The surface this binder covers on its target, a DUF3299 domain-containing protein from Alphaproteobacteria, is mostly loops, with a short stretch of strand. It mixes exposed aromatic and aliphatic side chains with a few acidic ones. The binder, a 76-residue helical miniprotein, lies across it mainly with its first two helices.

Target sequence: MTPHPSRRAFMAFAAATLVPSAMPGRALASPYREITWQDLIPKGVPYGEIIGPGQIDAVNDTWVPEYDDNASKVNTRLDGKPVKLPGYIIPFDVTSDGVTSFMLVPYVGACIHTPPPPPNQLVFVTTEKPWPSESMWDAVWVSGRLSAKSMSTQIADVGYQIAAEKIEVYKWD

Starting binder: NYKLYYLSIIRKTARLFVKKVKETPSKEKKEKIREIFSIWAEQVLEFARESGDEEFVEKVEKILEKASERLDSYLR

Backbone model:
């Protein structure tokens, strides 16, 4: 006498309900690939270096360094990909509600003797939801689709752009 | 030395704040932007002081003082 005849039927129902119509796999995964600043340098390309004085305007306190050819090479394999990248904010557009565009940089608070990051280590970020001004000195995660399209900004040429879909304070230093 | 690069960033960002206060019609919103500038300026001074370069600090202070005067003129 089997005391649990429904066990075989119960296991068959559970297996049948879990298999094909349950859910698509992408509903369980984060849409953003976490990348590093080194991922923004194409494979086999050295970190860009300053090779000359470039253009110096001491009257207006402006310097555009002369970089080697590596500095502007971008990783086109990341173009159009949903990514998550951590960094610091240099604001380009600020409203009463907060920052609406900025340059994301790999470090800030470095001393004045630290070389400026090359173009492939700079990301221009726009956000429709203003980032709170009280948090503009925090390190942040920026999530969105990466564009491997260079542009000029008021400060520097940047190798990448992100239209931010999400910005969060970076808490793990 | 890379100090001109950092002065360029600081000067252009200070000019951004002046422009935004000038362009913003609401006095309440102008005051909020002015407050954001003060927070930013305090952090920029801290960055400059960490360098230990007194000439750099002096240049940064002049940039911030001039921007403050311009911002305050739009808030009268």
């Amino acid at each position: 006498m089997t005391p649990h005849p429904s066990r075989r039927a119960f296991m068959a129902f559970a297996a049948a309900t879990l298999v094909p119509s349950a859910m698509p796999g992408r509903a369980l995964a984060s849409p953003y690939r976490e990348i590093t600043w080194q991922d923004l340098i194409p494979k086999g390309v050295p970190y860009g270096e300053i090779i000359g004085p470039g253009q110096i305007d001491a009257v207006n306190d402006t310097w555009v360094p002369e970089y080697d050819d590596n500095a502007s090479k971008v990783n086109t394999r990341l173009d159009g990909k949903p990514v998550k990248l951590p960094g610091y904010i240099i604001p380009f557009d600020v409203t009463s509600d907060g920052v609406t565009s900025f340059m994301l940089v790999p470090y800030v608070g470095a001393c004045i003797h630290t070389p400026p990051p090359p173009p492939n280590q700079l990301v221009f970020v726009t956000t429709e939801k203003p980032w709170p001004s009280e948090s503009m000195w925090d390190a942040v995660w920026v999530s969105g689709r990466l564009s491997a399209k260079s542009m000029s900004t008021q400060i520097a040429d940047v190798g990448y752009q992100i239209a931010a879909e999400k910005i969060e304070v970076y808490k793990w230093d | 030395n890379y100090k001109l690069y950092y002065l360029s960033i600081i000067r252009k960002t200070a000019r951004l704040f002046v422009k935004k206060v000038k362009e913003t019609p609401s006095k309440e919103k102008k005051e909020k932007i002015r407050e954001i500038f003060s927070i930013w300026a305090e952090q920029v001074l801290e960055f400059a002081r960490e360098s230990g370069d007194e000439e750099f600090v002096e240049k940064v202070e002049k940039i911030l003082e001039k921007a403050s005067e311009r911002l305050d003129s739009y808030l009268r």

Structures and outcomes here are all computed, so each verdict comes from a prediction and none from an assay. Every substitution is in the binder, and each variant is compared with the baseline, the best design so far.

## Variant 1: positions 4, 8 and 32

What's the predicted binding outcome of p.Leu4Phe, p.Ser8Ala and p.Lys32Arg?

Result: A large reduction. In the baseline, Leu4 and Ser8 meet the target's Asp61–Thr62 loop, while Lys32 rests against target Ser96. The variant has no reliable placement, so its contacts can't explain the drop.

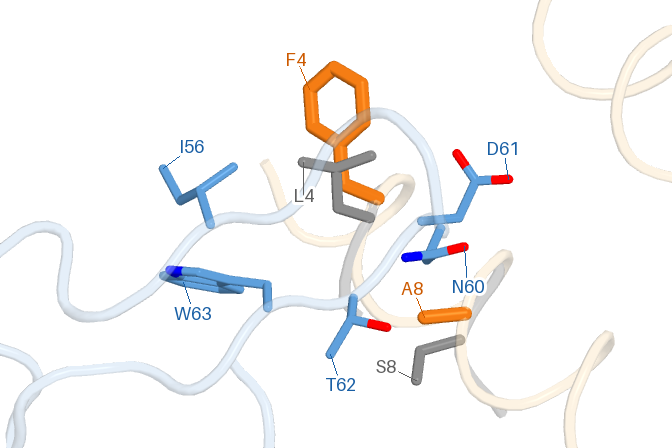
p.Leu4Phe and p.Ser8Ala, laid onto the baseline pose near target Asp61–Trp63, with old side chains gray, new ones orange and target residues blue. Only one of the repeated predictions is pictured each time, with dashes for its possible hydrogen bonds; the discussion ignores those that don't recur across predictions.

## Variant 2: positions 1 and 8

After p.Asn1Ser and p.Ser8Tyr, how well is the binder expected to bind?

Result: Probably far less well. Asn1 only grazed the target, while Ser8 made a backbone hydrogen bond with target Asp61. Tyrosine is much bulkier, but with the binding geometry uncertain, neither substitution can be blamed.

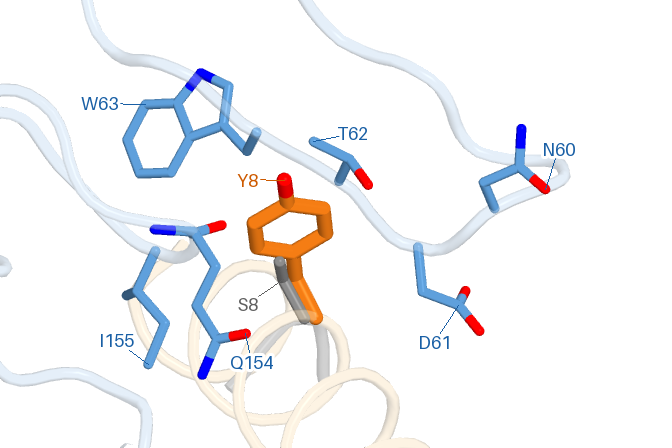
p.Ser8Tyr, laid onto the baseline pose near target Asp61, Thr62 and Trp63.

## Variant 3: positions 2 and 7

What do p.Tyr2Val and p.Leu7Asn mean for predicted target engagement?

Result: Probably weaker engagement. Tyr2 spanned target Trp63 and His113–Pro116, whereas valine reaches only Ile112–Thr114. Asn7 still touches target Asp61, but the binder's Tyr6 loses its hydrogen bond to target Thr114. Giving up a broad ring plausibly costs packing.

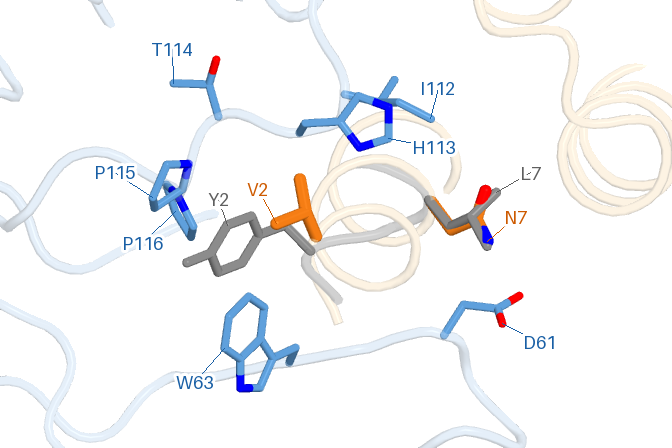
p.Tyr2Val and p.Leu7Asn beside target Asp61, Trp63 and Ile112–Pro116.

## Variant 4: positions 7, 8 and 32

With p.Leu7Asn, p.Ser8Arg and p.Lys32Gln, is the binder predicted to attach better?

Result: No, far less well. Leu7 and Ser8 bordered target Asp61, and Lys32 touched target Ser96. Arginine could in principle pair with the aspartate, but no credible complex emerges to show it.

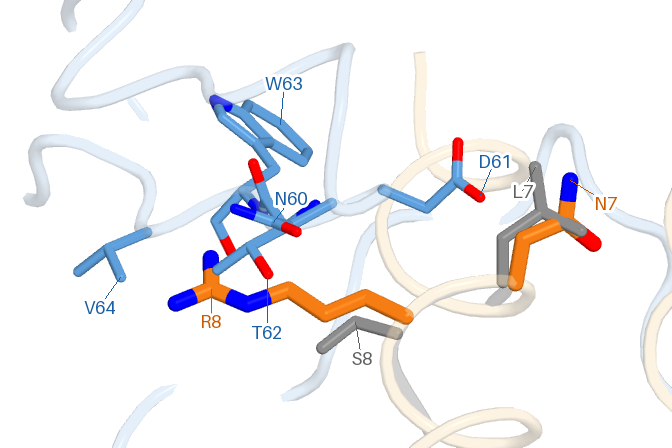
p.Ser8Arg and p.Leu7Asn, laid onto the baseline pose near target Asn60–Val64.

## Variant 5: positions 7, 16 and 40

What's the predicted binding outcome of p.Leu7Arg, p.Leu16His and p.Trp40Met?

Result: A large reduction. Leu7 lay against target Asp61, Leu16 against Phe92 and Asp93, and Trp40 against Met136 and Trp137. Shedding hydrophobic surface in three places may be too much, though the variant's placement is too uncertain to tell.

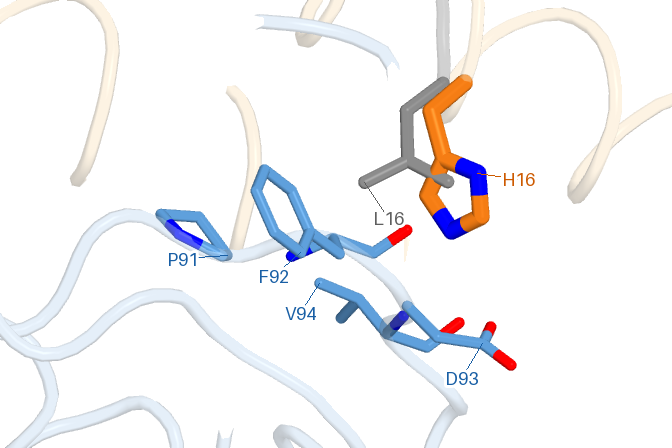
p.Leu16His, laid onto the baseline pose near target Pro91–Val94.

## Variant 6: positions 6, 43 and 47

After p.Tyr6Pro, p.Gln43Lys and p.Phe47Arg, how well is the binder expected to bind?

Result: Probably much less well. Tyr6 and Phe47 both leaned on target Ile112, and Gln43 on target Trp137. The new contacts are unresolved, but proline may disrupt helix 1, and arginine puts charge beside a hydrophobic residue.

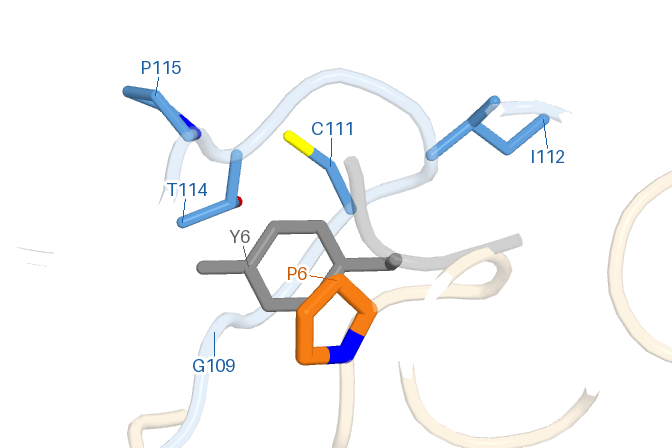
p.Tyr6Pro near target Cys111, Ile112 and Thr114.

## Variant 7: positions 36 and 43

What do p.Ile36Leu and p.Gln43Arg mean for predicted target engagement?

Result: Probably no change, and the baseline stays. Leu36 keeps isoleucine's contact with target Ser133 but loses Val94, while Arg43 lies on target Trp137 as glutamine did. Similar hydrophobic bulk at 36 and another long side chain at 43 seem tolerable.

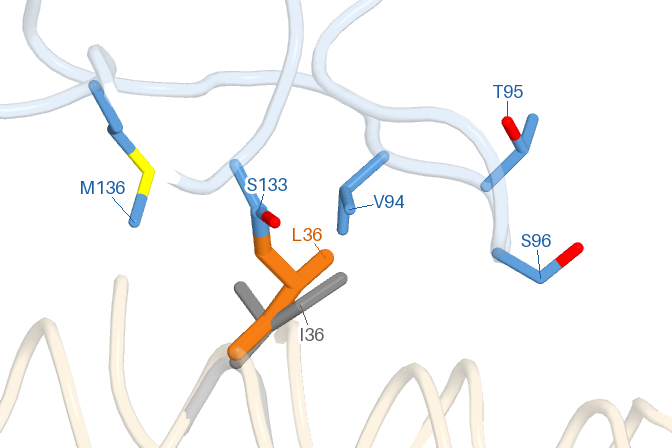
p.Ile36Leu near target Val94, Ser133 and Met136.

## Variant 8: positions 4 and 53

With p.Leu4Glu and p.Asp53Glu, is the binder predicted to attach better?

Result: No, far less well. Leu4 sat against target Asp61, and the binder's Asp53 against target Ile112. Glu4 might repel Asp61, though there is no trustworthy model of this complex to check.

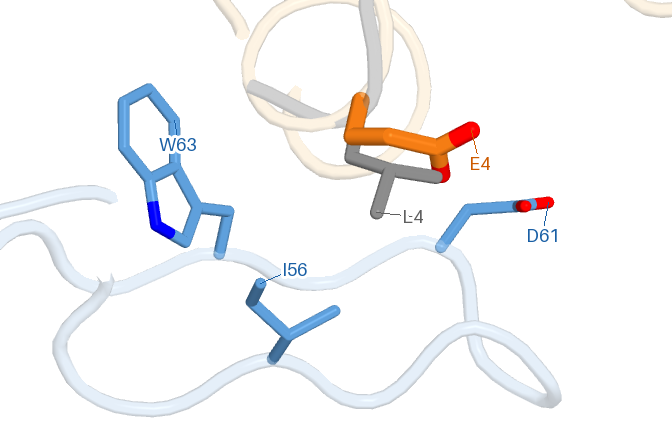
p.Leu4Glu, laid onto the baseline pose near target Ile56, Asp61 and Trp63.

## Variant 9: positions 6, 8 and 43

What's the predicted binding outcome of p.Tyr6Gly, p.Ser8Tyr and p.Gln43Lys?

Result: An improvement, and all three carry forward into a new baseline. Gly6 gives up tyrosine's packing on target Ile112 and hydrogen bond to Thr114. Tyr8 trades serine's backbone hydrogen bond for packing on target Asp61 and Thr62, and Lys43 stays on target Trp137. The binder's Phe47 adds target Val108 and Trp137.

Tyr8 also appeared in variant 2, so context seems to matter. Perhaps removing the ring at 6 lets helix 1 settle differently, but no substitution can take the credit alone.

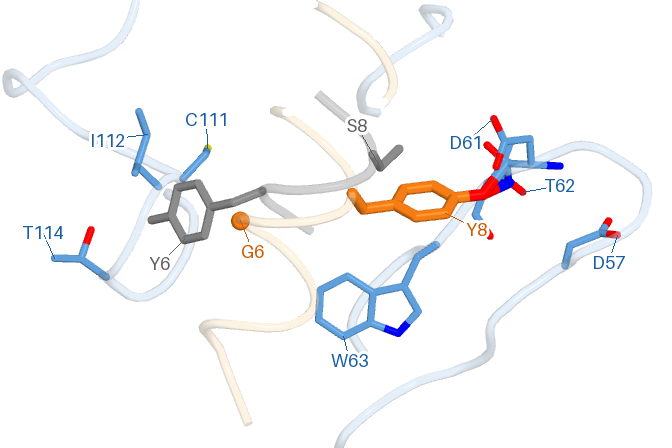
p.Ser8Tyr and p.Tyr6Gly near target Asp61–Trp63, Cys111 and Ile112.

## Variant 10: positions 1 and 29

After p.Asn1Ser and p.Lys29Asp, how well is the binder expected to bind?

Result: Probably better, and this pair joins the baseline. Asn1 merely brushed target Trp63, and Ser1 has no lasting contact. Asp29 keeps lysine's contact with target Ser96 and adds a hydrogen bond, a natural role for a carboxylate beside serine. The binder's Tyr5 and Lys12 also gain hydrogen bonds to the target backbone at Pro53 and Asn60, so the benefit may be spread out.

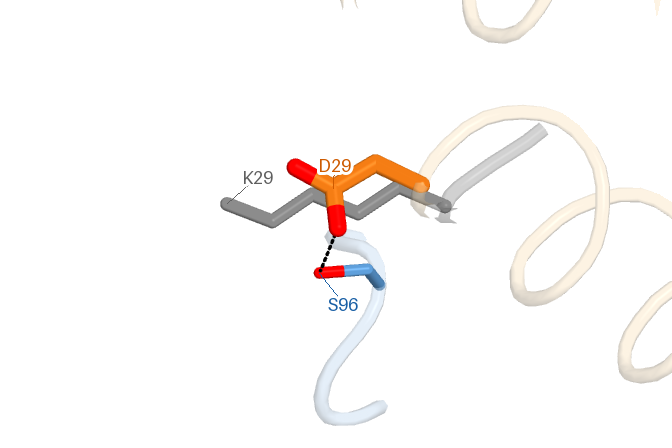
p.Lys29Asp beside target Ser96.

## Variant 11: positions 43 and 56

What do p.Lys43Asn and p.Phe56Pro mean for predicted target engagement?

Result: Probably much weaker engagement. Asn43 still touches target Trp137, but Pro56 loses phenylalanine's contact with target Ile112 and may distort helix 3. The binder's Tyr5 also loses its hydrogen bond.

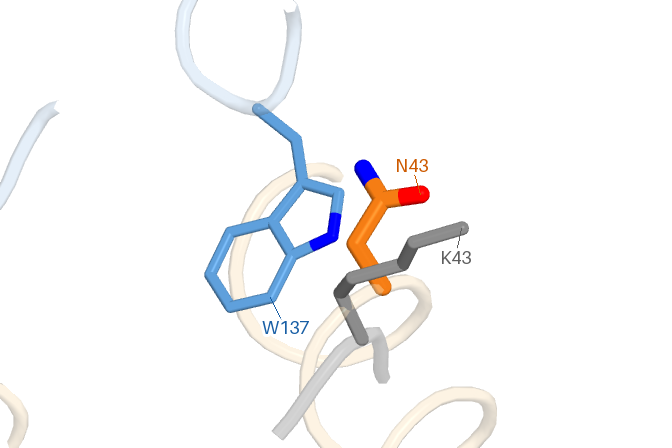
p.Lys43Asn beside target Trp137.

## Variant 12: positions 4, 5 and 51

With p.Leu4Phe, p.Tyr5Ile and p.Ser51Tyr, is the binder predicted to attach better?

Result: No, far less well. The binder shifts, and position 4 moves from target Trp63 to Asp61. Ile5 keeps target Trp63 and Pro115 but loses Val64, Pro65 and the hydrogen bond to Pro53, which its side chain cannot make. Position 51, already marginal, holds no steady contact.

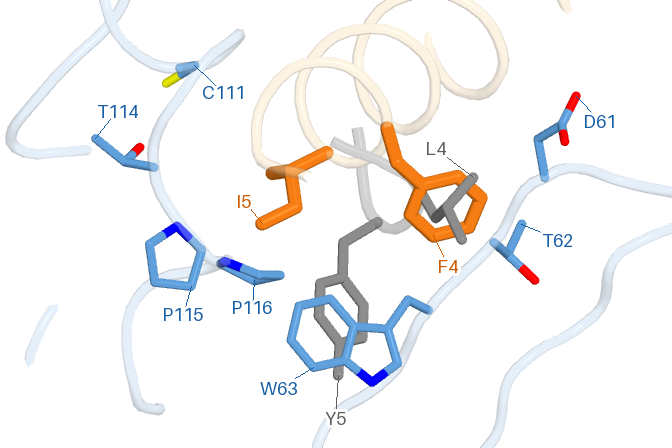
p.Tyr5Ile and p.Leu4Phe near target Asp61, Trp63, Pro115 and Pro116.

## Variant 13: positions 4 and 5

What's the predicted binding outcome of p.Leu4Ile and p.Tyr5His?

Result: A reduction. Ile4 loses leucine's hold on target Trp63. His5 touches target Trp63, Cys111 and Pro116, but misses Val64, Pro65 and the Pro53 hydrogen bond. The shorter ring may lack tyrosine's reach.

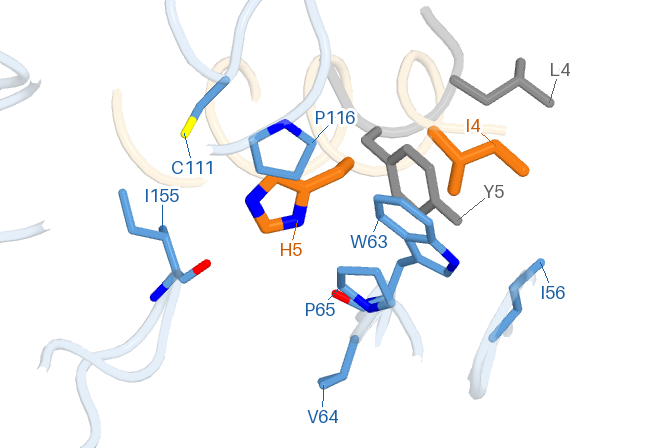
p.Tyr5His and p.Leu4Ile near target Trp63–Pro65, Cys111 and Pro116.

## Variant 14: positions 12, 17 and 47

After p.Lys12Gly, p.Phe17Ile and p.Phe47Arg, how well is the binder expected to bind?

Result: Probably far less well. Lys12 hydrogen-bonded to target Asn60, Phe17 covered Val94, and Phe47 lay among Val108, Ile112 and Trp137. No dependable arrangement emerges. As in variant 6, arginine may be a poor fit for that hydrophobic cluster.

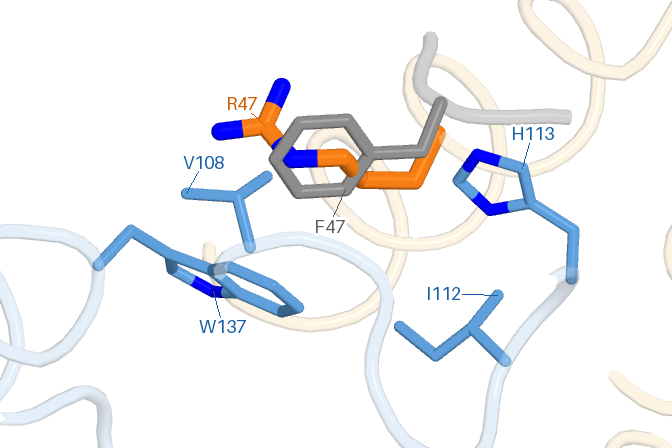
p.Phe47Arg near target Val108, Ile112, His113 and Trp137.

## Variant 15: positions 8, 20 and 33

What do p.Tyr8Trp, p.Lys20Trp and p.Ile33Ala mean for predicted target engagement?

Result: Probably much weaker engagement. Trp8 stays on target Asp61–Trp63 and gains a hydrogen bond, but loses Ile56. Trp20 makes new contacts, including a hydrogen bond to target Ser96, yet forfeits lysine's salt bridge with Asp93. Ala33 no longer reaches target Thr95. The added bulk apparently cannot offset these losses.

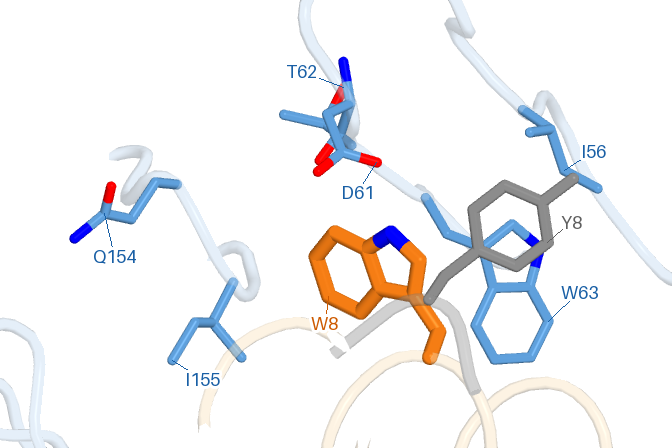
p.Tyr8Trp near target Ile56, Asp61–Trp63 and Ile155.

## Variant 16: positions 5, 8 and 56

With p.Tyr5Val, p.Tyr8Phe and p.Phe56Leu, is the binder predicted to attach better?

Result: No, far less well. Val5 keeps only target Trp63 of its old partners, Phe8 keeps only Thr62, and Leu56 scarcely reaches Ile112. The binder's Arg15 also loses its salt bridge with target Asp61. Trimming these side chains seems to loosen the wider interface.

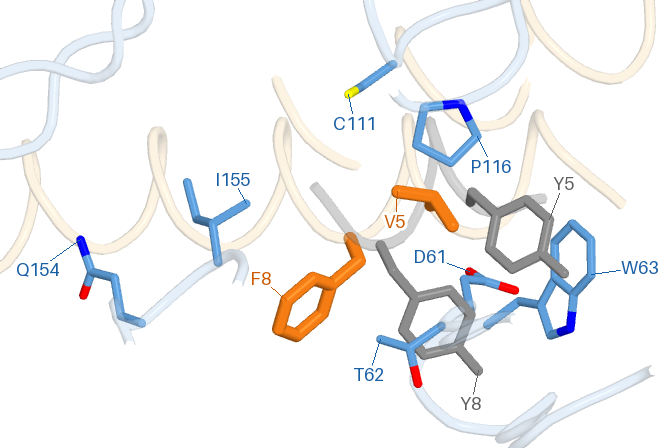
p.Tyr5Val and p.Tyr8Phe near target Thr62, Trp63, Pro116 and Ile155.

## Variant 17: positions 2, 12 and 43

What's the predicted binding outcome of p.Tyr2Lys, p.Lys12Arg and p.Lys43Ile?

Result: A large reduction. Tyr2 rested on target Ile50 and Pro115, Lys12 on Asn60 and Gln154, and Lys43 on Trp137. Lysine may replace a ring poorly on that nonpolar patch, but the variant's position is too doubtful to say.

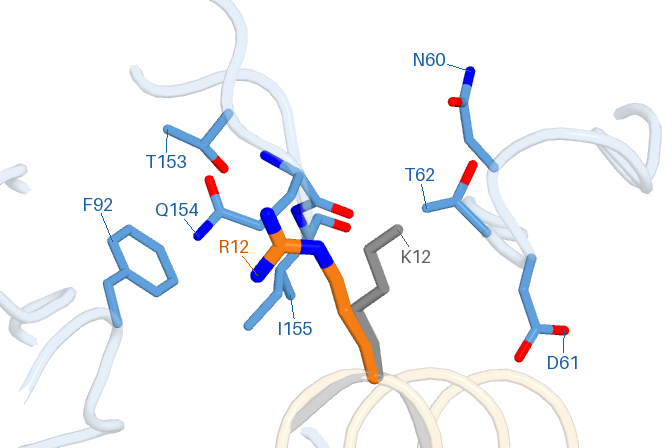
p.Lys12Arg, laid onto the baseline pose near target Asn60, Asp61 and Gln154.

## Variant 18: positions 16, 32 and 36

After p.Leu16Phe, p.Lys32Arg and p.Ile36Asp, how well is the binder expected to bind?

Result: Probably much less well. Leu16 met target Phe92, Lys32 met Ser96, and Ile36 met Ser133 and Met136. Burying an aspartate beside methionine could be costly, although no convincing complex is available to confirm it.

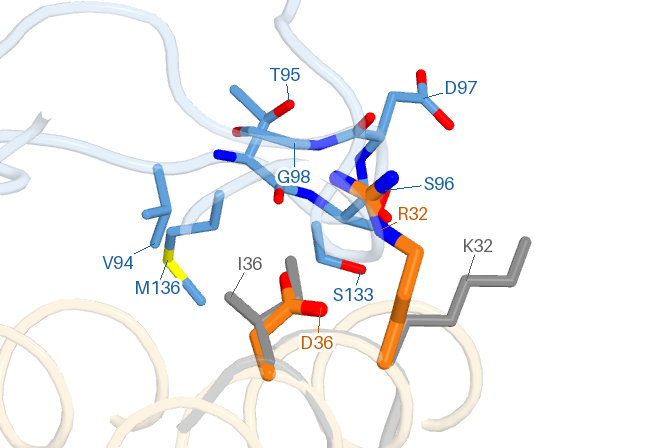
p.Ile36Asp and p.Lys32Arg, laid onto the baseline pose near target Ser96, Ser133 and Met136.

## What this target wants

The best design is variant 10, carrying p.Asn1Ser, p.Tyr6Gly, p.Ser8Tyr, p.Lys29Asp and p.Gln43Lys. Its interface is confidently modelled, and it is predicted to bind far better than the starting design.

Final binder: SYKLYGLYIIRKTARLFVKKVKETPSKEDKEKIREIFSIWAEKVLEFARESGDEEFVEKVEKILEKASERLDSYLR

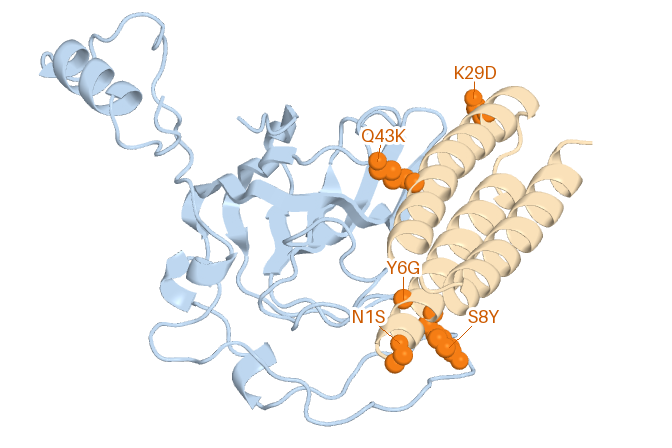
The whole final complex, with the target pale blue, the binder pale orange and side chains that differ from the start as orange spheres.

Substitutions always came in groups, so lessons about single positions are inferences. On helix 1, the predictions favor tyrosines at 2, 5 and 8 and leucine at 4, covering the target's loops around Trp63 and Pro115, with Tyr8 accompanied by Gly6. They also favor positive side chains facing the target's acids: Arg11 and Arg15 at Asp61, and Lys20 at Asp93.

Elsewhere, they favor hydrophobic packing: Leu16 and Phe17 on target Phe92 and Val94, Ile36 and Trp40 around Met136, and Phe47 and Phe56 on Ile112. A long polar side chain at 43 suits target Trp137, and aspartate at 29 suits target Ser96.

The predictions argue against proline in the helices, charge at 36 or 47, an acid at 4 near target Asp61, and smaller side chains in place of the tyrosines at 2 and 5.